# Reshaping a nanobody against a sulfur carrier protein

The target is the sulfur carrier subunit of molybdopterin synthase from Pseudomonadota. The nanobody is modelled against one helix and its neighbouring loops, a site that combines nonpolar side chains with several acidic ones.

Target sequence: MIKLLFFARLREALQTGSETLDFSPELDSVAAIIELLQARGGIWGELFADDQTVLVAVNQEMCDLETSVKEGDEVAFFPPVTGG

Starting nanobody: QVQLQESGGGSVQPGGSLTLSCAASGYTDSIAAMGWFRQAPGKENEGVAAILIKYGYPTYADSVKGRFTISRDNAKDTVYLRMNSLKPEDTAIYYCASLTRLGGRGYSYDYWGQGTQVTVSS

Numbering runs sequentially along each chain, without an antibody scheme. The binder's CDR2 loop covers target Glu26, Leu27, Glu35 and Leu36, while CDR3 reaches target Gln38, Ala39, Gly41, Asp50 and Asp51. All structures and outcomes are computed, not measured: they come from predicting each complex and scoring its interface. Each step makes replacements in the best nanobody so far, called the parent sequence.

## 1. Positions 33, 55 and 106

Ala33 goes to Ile, Tyr55 to His and Gly106 to His. Tyr55 rests against target Glu26, while Ala33 and Gly106 graze target Ala39 and Asp50, respectively. Predicted affinity falls sharply, and no reliable binding arrangement emerges. Enlarging two small residues near the target may cause crowding.

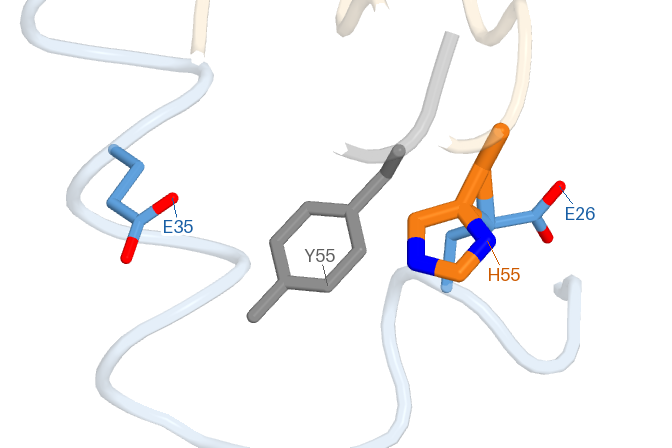
Tyr55 to His, with the old side chain gray, the new one orange, and target Glu26 and Glu35 blue. Dashes in these pictures mark polar contacts in a single prediction; only those that persist from model to model count as bonds in the text.

## 2. Positions 99 and 101

Leu99, lying against target Gln38 and Ala39, changes to Met, and Arg101, salt-bridged to target Asp50, to Gly. The variant is far inferior by the score and cannot be placed with confidence. Glycine has no side chain to pair with the acid, a plausible cause.

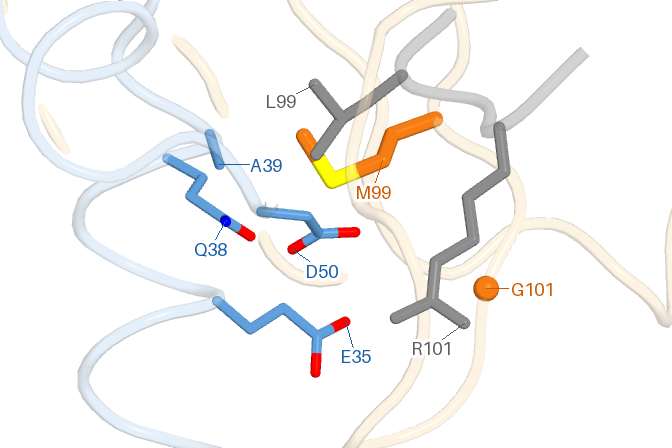
Leu99 to Met and Arg101 to Gly, near target Gln38, Ala39 and Asp50.

## 3. Positions 32, 57 and 109

The binder's Ala32, which has no steady contact, goes to Gly, Tyr57 to Trp and Tyr109 to Val. Tyr57 hydrogen-bonds to the target backbone at Asp22 and touches target Ser24, Leu27 and Leu36. Tyr109 bonds to the backbone of target Ala39 and covers that residue and Gly41.

Predicted affinity falls steeply, leaving the pose uncertain. Removing both tyrosine hydroxyls may cost those hydrogen bonds.

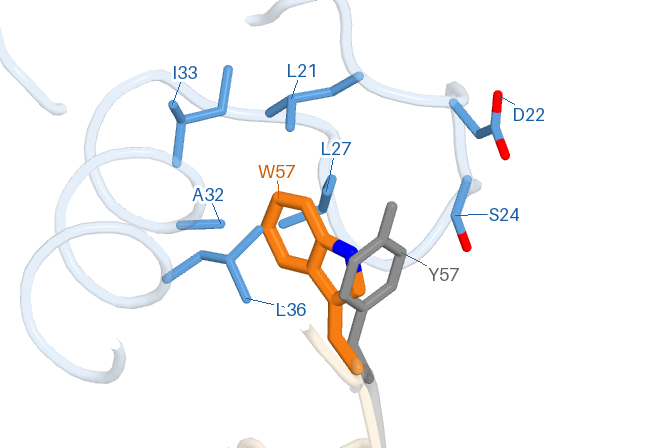
Tyr57 to Trp, overlaid on the parent's pose, near target Asp22, Ser24, Leu27 and Leu36.

## 4. Positions 52 and 57

Leu52 to Ala shortens a side chain resting on target Glu35 and Leu36, and Tyr57 to Ile removes the ring beside target Leu27. By the score this pair is much inferior, with no dependable pose. Too little nonpolar surface may remain over target Leu36.

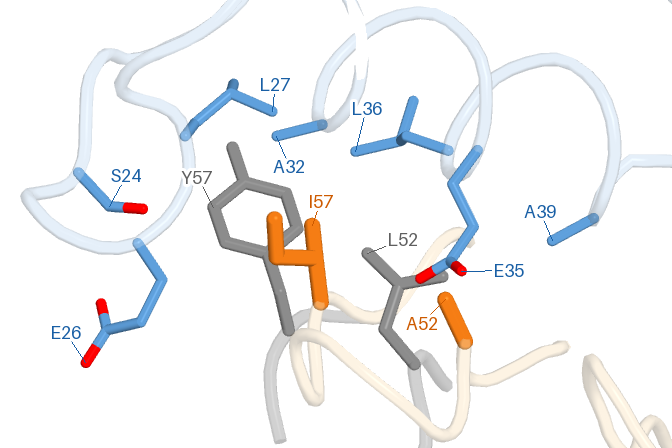
Tyr57 to Ile and Leu52 to Ala, with target Leu27, Glu35 and Leu36.

## 5. Positions 55, 57 and 99

Tyr55, on target Glu26, changes to Lys. Tyr57, spanning the target from Asp22 to Leu36, changes to Val, and Leu99, on target Gln38 and Ala39, to Met. Predicted affinity rises greatly, and this becomes the parent sequence.

Lys55 lies against target Glu26 and Ala32, Val57 meets target Glu26, Leu27 and Leu36, and Met99 keeps leucine's partners. Lysine plausibly suits the acidic surroundings, though no salt bridge appears, and compact valine may fit the two leucines well. The gain belongs to the trio, and comes despite losing hydrogen bonds from Tyr57 to target Asp22 and from Tyr107 to target Asp50. Since Met99 is tolerated here, Gly101 looks the likelier problem in step 2.

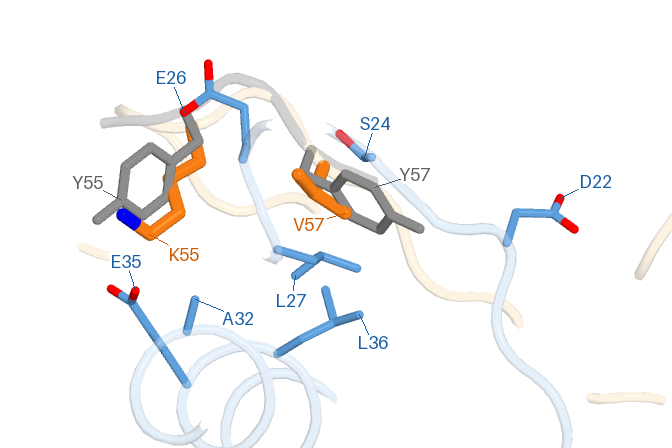
Tyr57 to Val and Tyr55 to Lys, with target Glu26, Leu27, Ala32 and Leu36.

## 6. Positions 52 and 55

Leu52, on target Glu35 and Leu36, goes to Trp, while Lys55, on target Glu26 and Ala32, returns to Tyr. The result is far inferior by the score and lacks a convincing pose. Tryptophan may be too bulky, and the lost positive charge may also matter.

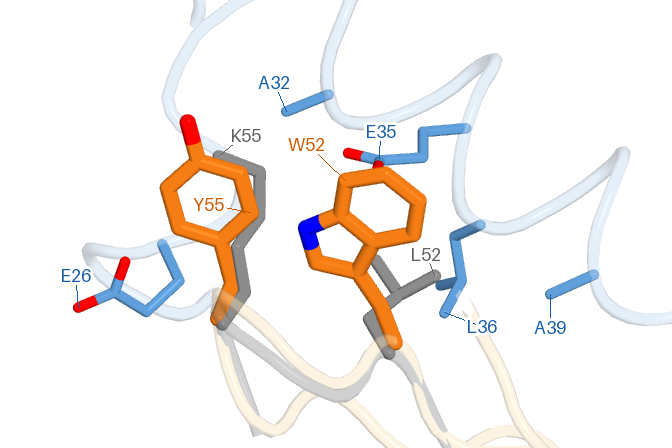
Leu52 to Trp and Lys55 to Tyr, overlaid on the parent's pose, near target Glu26, Glu35 and Leu36.

## 7. Positions 52 and 59

This step takes Leu52 to His and Thr59 to Ala. Both old residues touch target Leu36, and Thr59 also contacts and hydrogen-bonds to target Arg40. A large fall in predicted affinity follows, with placement unresolved. Polar histidine may cover the helix poorly, and alanine lacks threonine's hydroxyl.

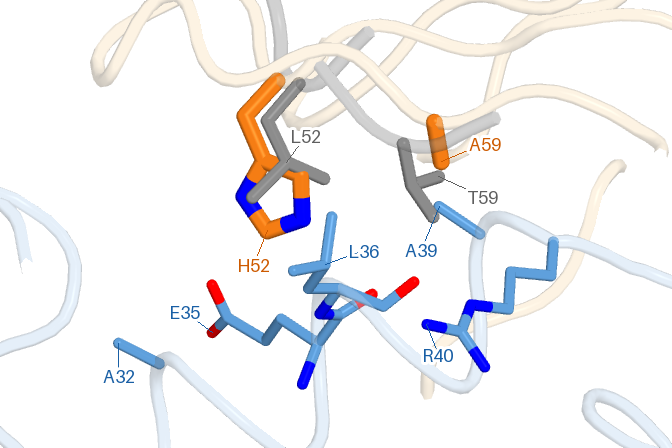
Leu52 to His and Thr59 to Ala, with target Glu35, Leu36 and Arg40.

## 8. Positions 33 and 101

Ala33, just brushing target Ala39, changes to Met, and Arg101, paired with target Asp50, to Gly. Predicted affinity falls heavily, and no trustworthy complex results. Crowding near the helix or the missing charge pair could be responsible.

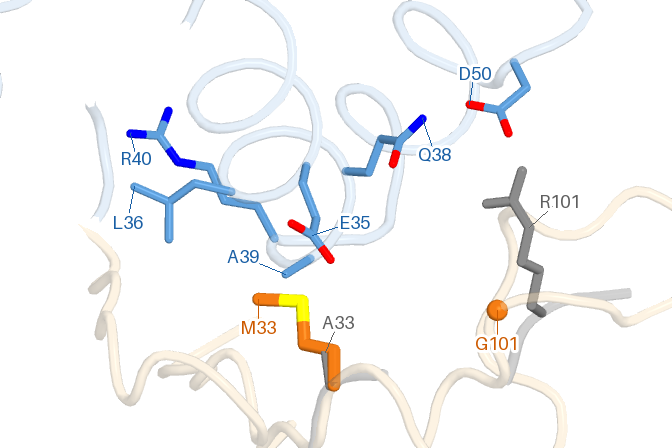
Ala33 to Met and Arg101 to Gly, overlaid on the parent's pose, near target Ala39 and Asp50.

## 9. Positions 57 and 107

Val57, against target Glu26, Leu27 and Leu36, goes to Trp. Tyr107, skimming target Glu35 and Gln38, goes to Ser. The score rates this variant far inferior.

Trp57 adds target Ala32 to valine's partners, and Ser107 makes no lasting contact. The binder shifts: Leu52 and Leu102 gain contacts on the target helix, but Lys55 leaves target Glu26 and Ala32. The large ring may displace the lysine.

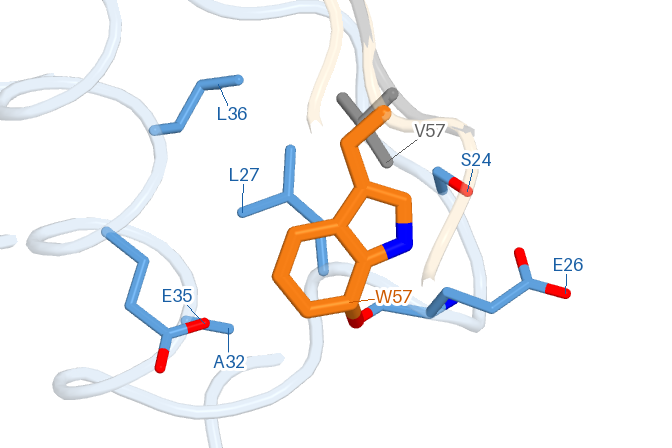
Val57 to Trp, with target Glu26, Leu27, Ala32 and Leu36.

## 10. Positions 107 and 108

Tyr107, only lightly touching target Glu35 and Gln38, changes to Leu, and Ser108, without a regular partner, to Arg. This variant is superior by the score and becomes the parent sequence.

Leu107 makes a backbone hydrogen bond to target Asp50, restoring a link lost in step 5, and Arg108 forms a salt bridge with target Asp51. The added charge probably suits this acidic loop, while leucine may help the backbone settle. Their contributions cannot be separated.

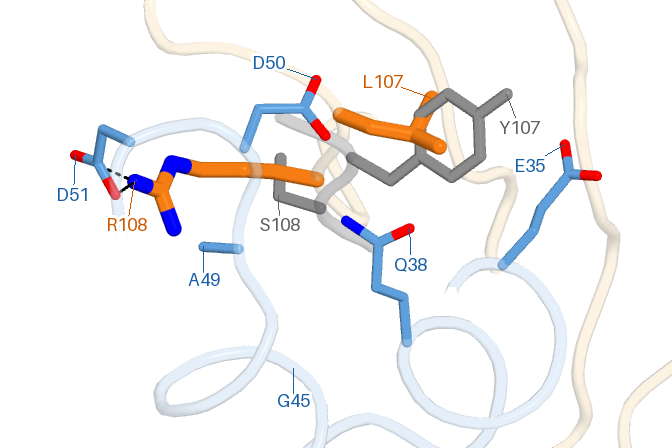
Tyr107 to Leu and Ser108 to Arg, with target Gln38, Asp50 and Asp51.

## 11. Positions 52 and 101

Leu52, on target Glu35 and Leu36, goes to Ile, and Arg101, bridging to target Asp50, to Ser. Predicted affinity falls a long way.

Ile52 keeps both partners, but Ser101 holds none. Lys55 loses target Ala32 and Met99 loses target Gln38 and Ala39, although Leu107 picks up target Gln38. The missing salt bridge is the likelier cause, though isoleucine's branching could also disturb the fit.

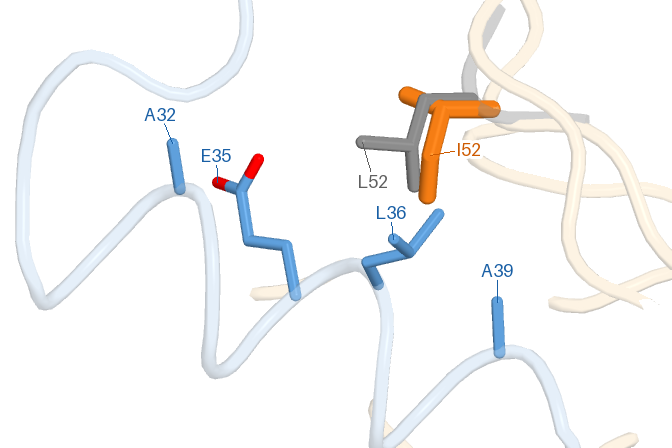
Leu52 to Ile, with target Glu35 and Leu36.

## 12. Positions 57 and 107

Val57, covering target Glu26, Leu27 and Leu36, changes to Ala, and Leu107, backbone-bonded to target Asp50, to Arg. By the score, the outcome is greatly inferior.

Ala57 reaches only target Leu27. Arg107 hydrogen-bonds to target Gln38 and pairs with target Asp50, but Arg101 and Arg108 lose their salt bridges and Met99 leaves target Ala39. The extra arginine appears to compete with its neighbours, while alanine thins the packing.

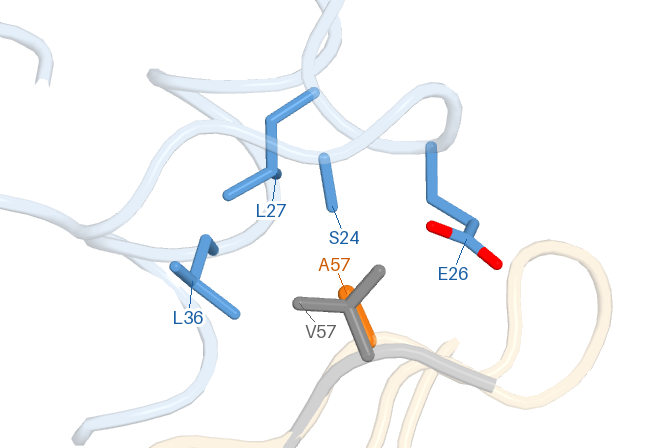
Val57 to Ala, with target Glu26, Leu27 and Leu36.

## 13. Positions 59 and 108

Thr59, hydrogen-bonded to target Arg40, and Arg108, paired with target Asp51, both go to Leu. Predicted affinity falls markedly, and the binder has no assured position. Leucine's side chain can make neither polar interaction, which may explain the loss.

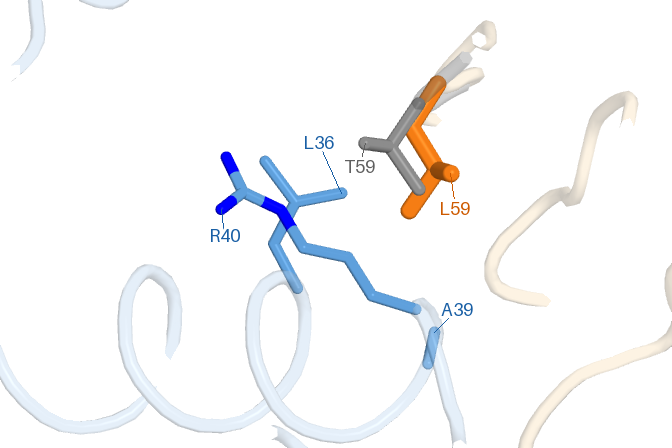
Thr59 to Leu, with target Leu36, Ala39 and Arg40.

## 14. Positions 59, 99 and 107

Thr59, beside target Leu36 and Arg40, changes to Lys. Met99, on target Gln38 and Ala39, changes to Asn, and Leu107, bonded to target Asp50, to His. The combination is far inferior by the score, and its pose is doubtful. Lysine may repel target Arg40, and asparagine offers less nonpolar surface.

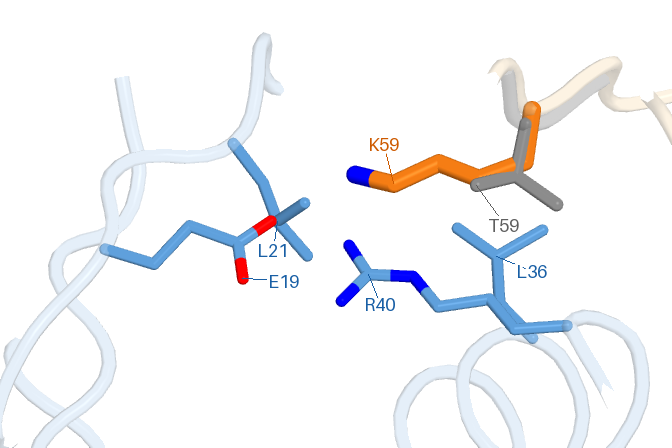
Thr59 to Lys, overlaid on the parent's pose, near target Leu36 and Arg40.

## 15. Positions 57, 58 and 59

Val57 goes to Ile, Pro58 to Val and Thr59 to Lys. All three old residues touch target Leu36, proline only faintly, and Thr59 bonds to target Arg40. Predicted affinity falls severely, with no credible pose. Charge repulsion is again possible, and removing proline may loosen CDR2.

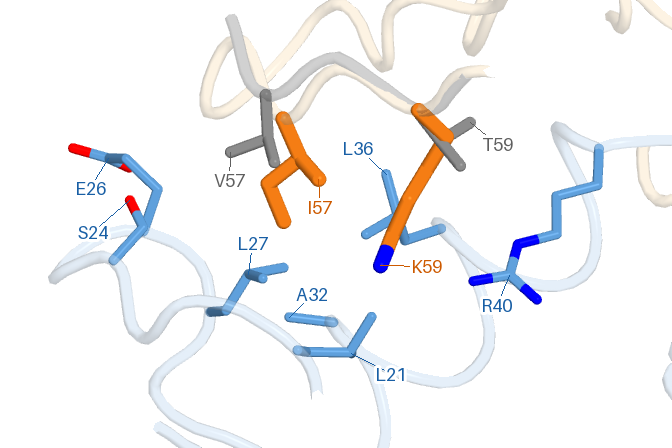
Thr59 to Lys and Val57 to Ile, overlaid on the parent's pose, near target Leu27, Leu36 and Arg40.

## 16. Positions 58 and 109

Pro58, grazing target Leu36, changes to Tyr. Tyr109, which covers target Ala39 and Gly41 and bonds to the former's backbone, changes to Arg. Much inferior by the score, this variant finds no reliable placement. Flexible arginine may substitute poorly for the flat ring, or CDR2 may need its proline.

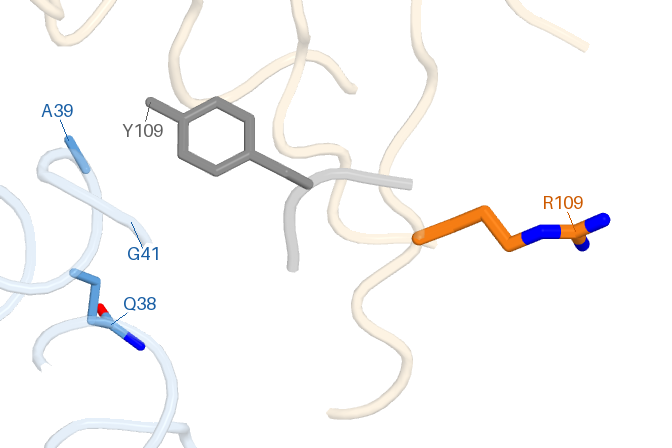
Tyr109 to Arg, overlaid on the parent's pose, near target Gln38, Ala39 and Gly41.

## 17. Positions 59, 99 and 106

Thr59, on target Leu36 and Arg40, goes to Asp. Met99, on target Gln38 and Ala39, goes to Phe, and Gly106, brushing target Asp50, to Ser. Predicted affinity falls sharply.

Asp59 keeps the packing and forms a salt bridge with target Arg40, but sits near the like charge of target Glu19. Phe99 retains methionine's partners, and Ser106 has no stable contact. Leu107 and Arg108 lose their bonds to target Asp50 and Asp51, so repulsion and a disturbed CDR3 may outweigh the new pairing.

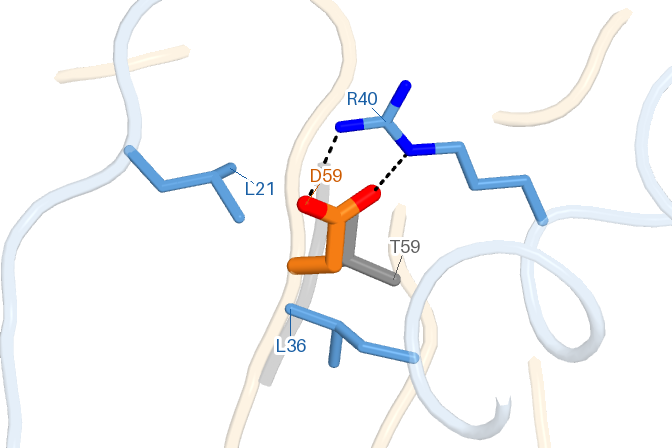
Thr59 to Asp, with target Leu21, Leu36 and Arg40.

## What this target wants

The best design comes from step 10 and carries Tyr55 to Lys, Tyr57 to Val, Leu99 to Met, Tyr107 to Leu and Ser108 to Arg. It is far superior to the start by the score, and its interface is predicted with moderate confidence.

Final nanobody: QVQLQESGGGSVQPGGSLTLSCAASGYTDSIAAMGWFRQAPGKENEGVAAILIKKGVPTYADSVKGRFTISRDNAKDTVYLRMNSLKPEDTAIYYCASMTRLGGRGLRYDYWGQGTQVTVSS

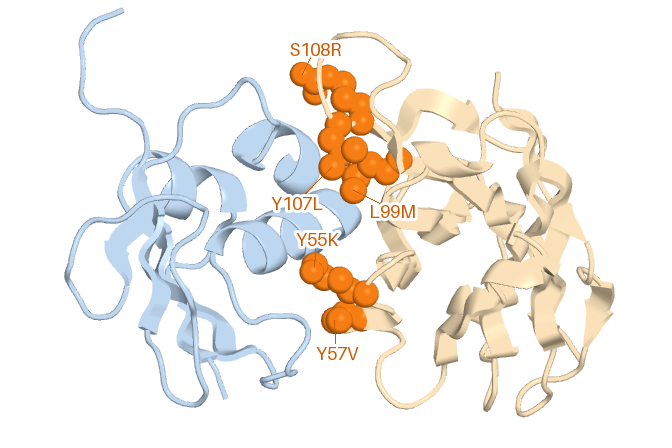
The whole final complex, with the target pale blue, the binder pale orange and side chains that differ from the start as orange spheres.

The predictions favor medium-sized nonpolar side chains on and beside the target helix: Leu52 and Val57 around target Leu36, and Met99 on target Gln38 and Ala39. The binder's untested Ala50 and Phe37 add packing on target Ala39 and Gly41. Hydrogen bonds come from Thr59, Tyr109 and the backbone at Leu107. Positive charge is favored opposite the acidic loops, with Lys55 beside target Glu26, Arg101 paired with target Asp50 and Arg108 with target Asp51.

Because every step combines replacements, advice on single positions is inferred. The predictions disfavor removing Arg101, replacing Leu52, Thr59 or Tyr109, making position 57 very large or very small, and enlarging Ala33 or Gly106. They also weigh against any new salt bridge that comes at the expense of those already holding CDR3 to the target's two aspartates.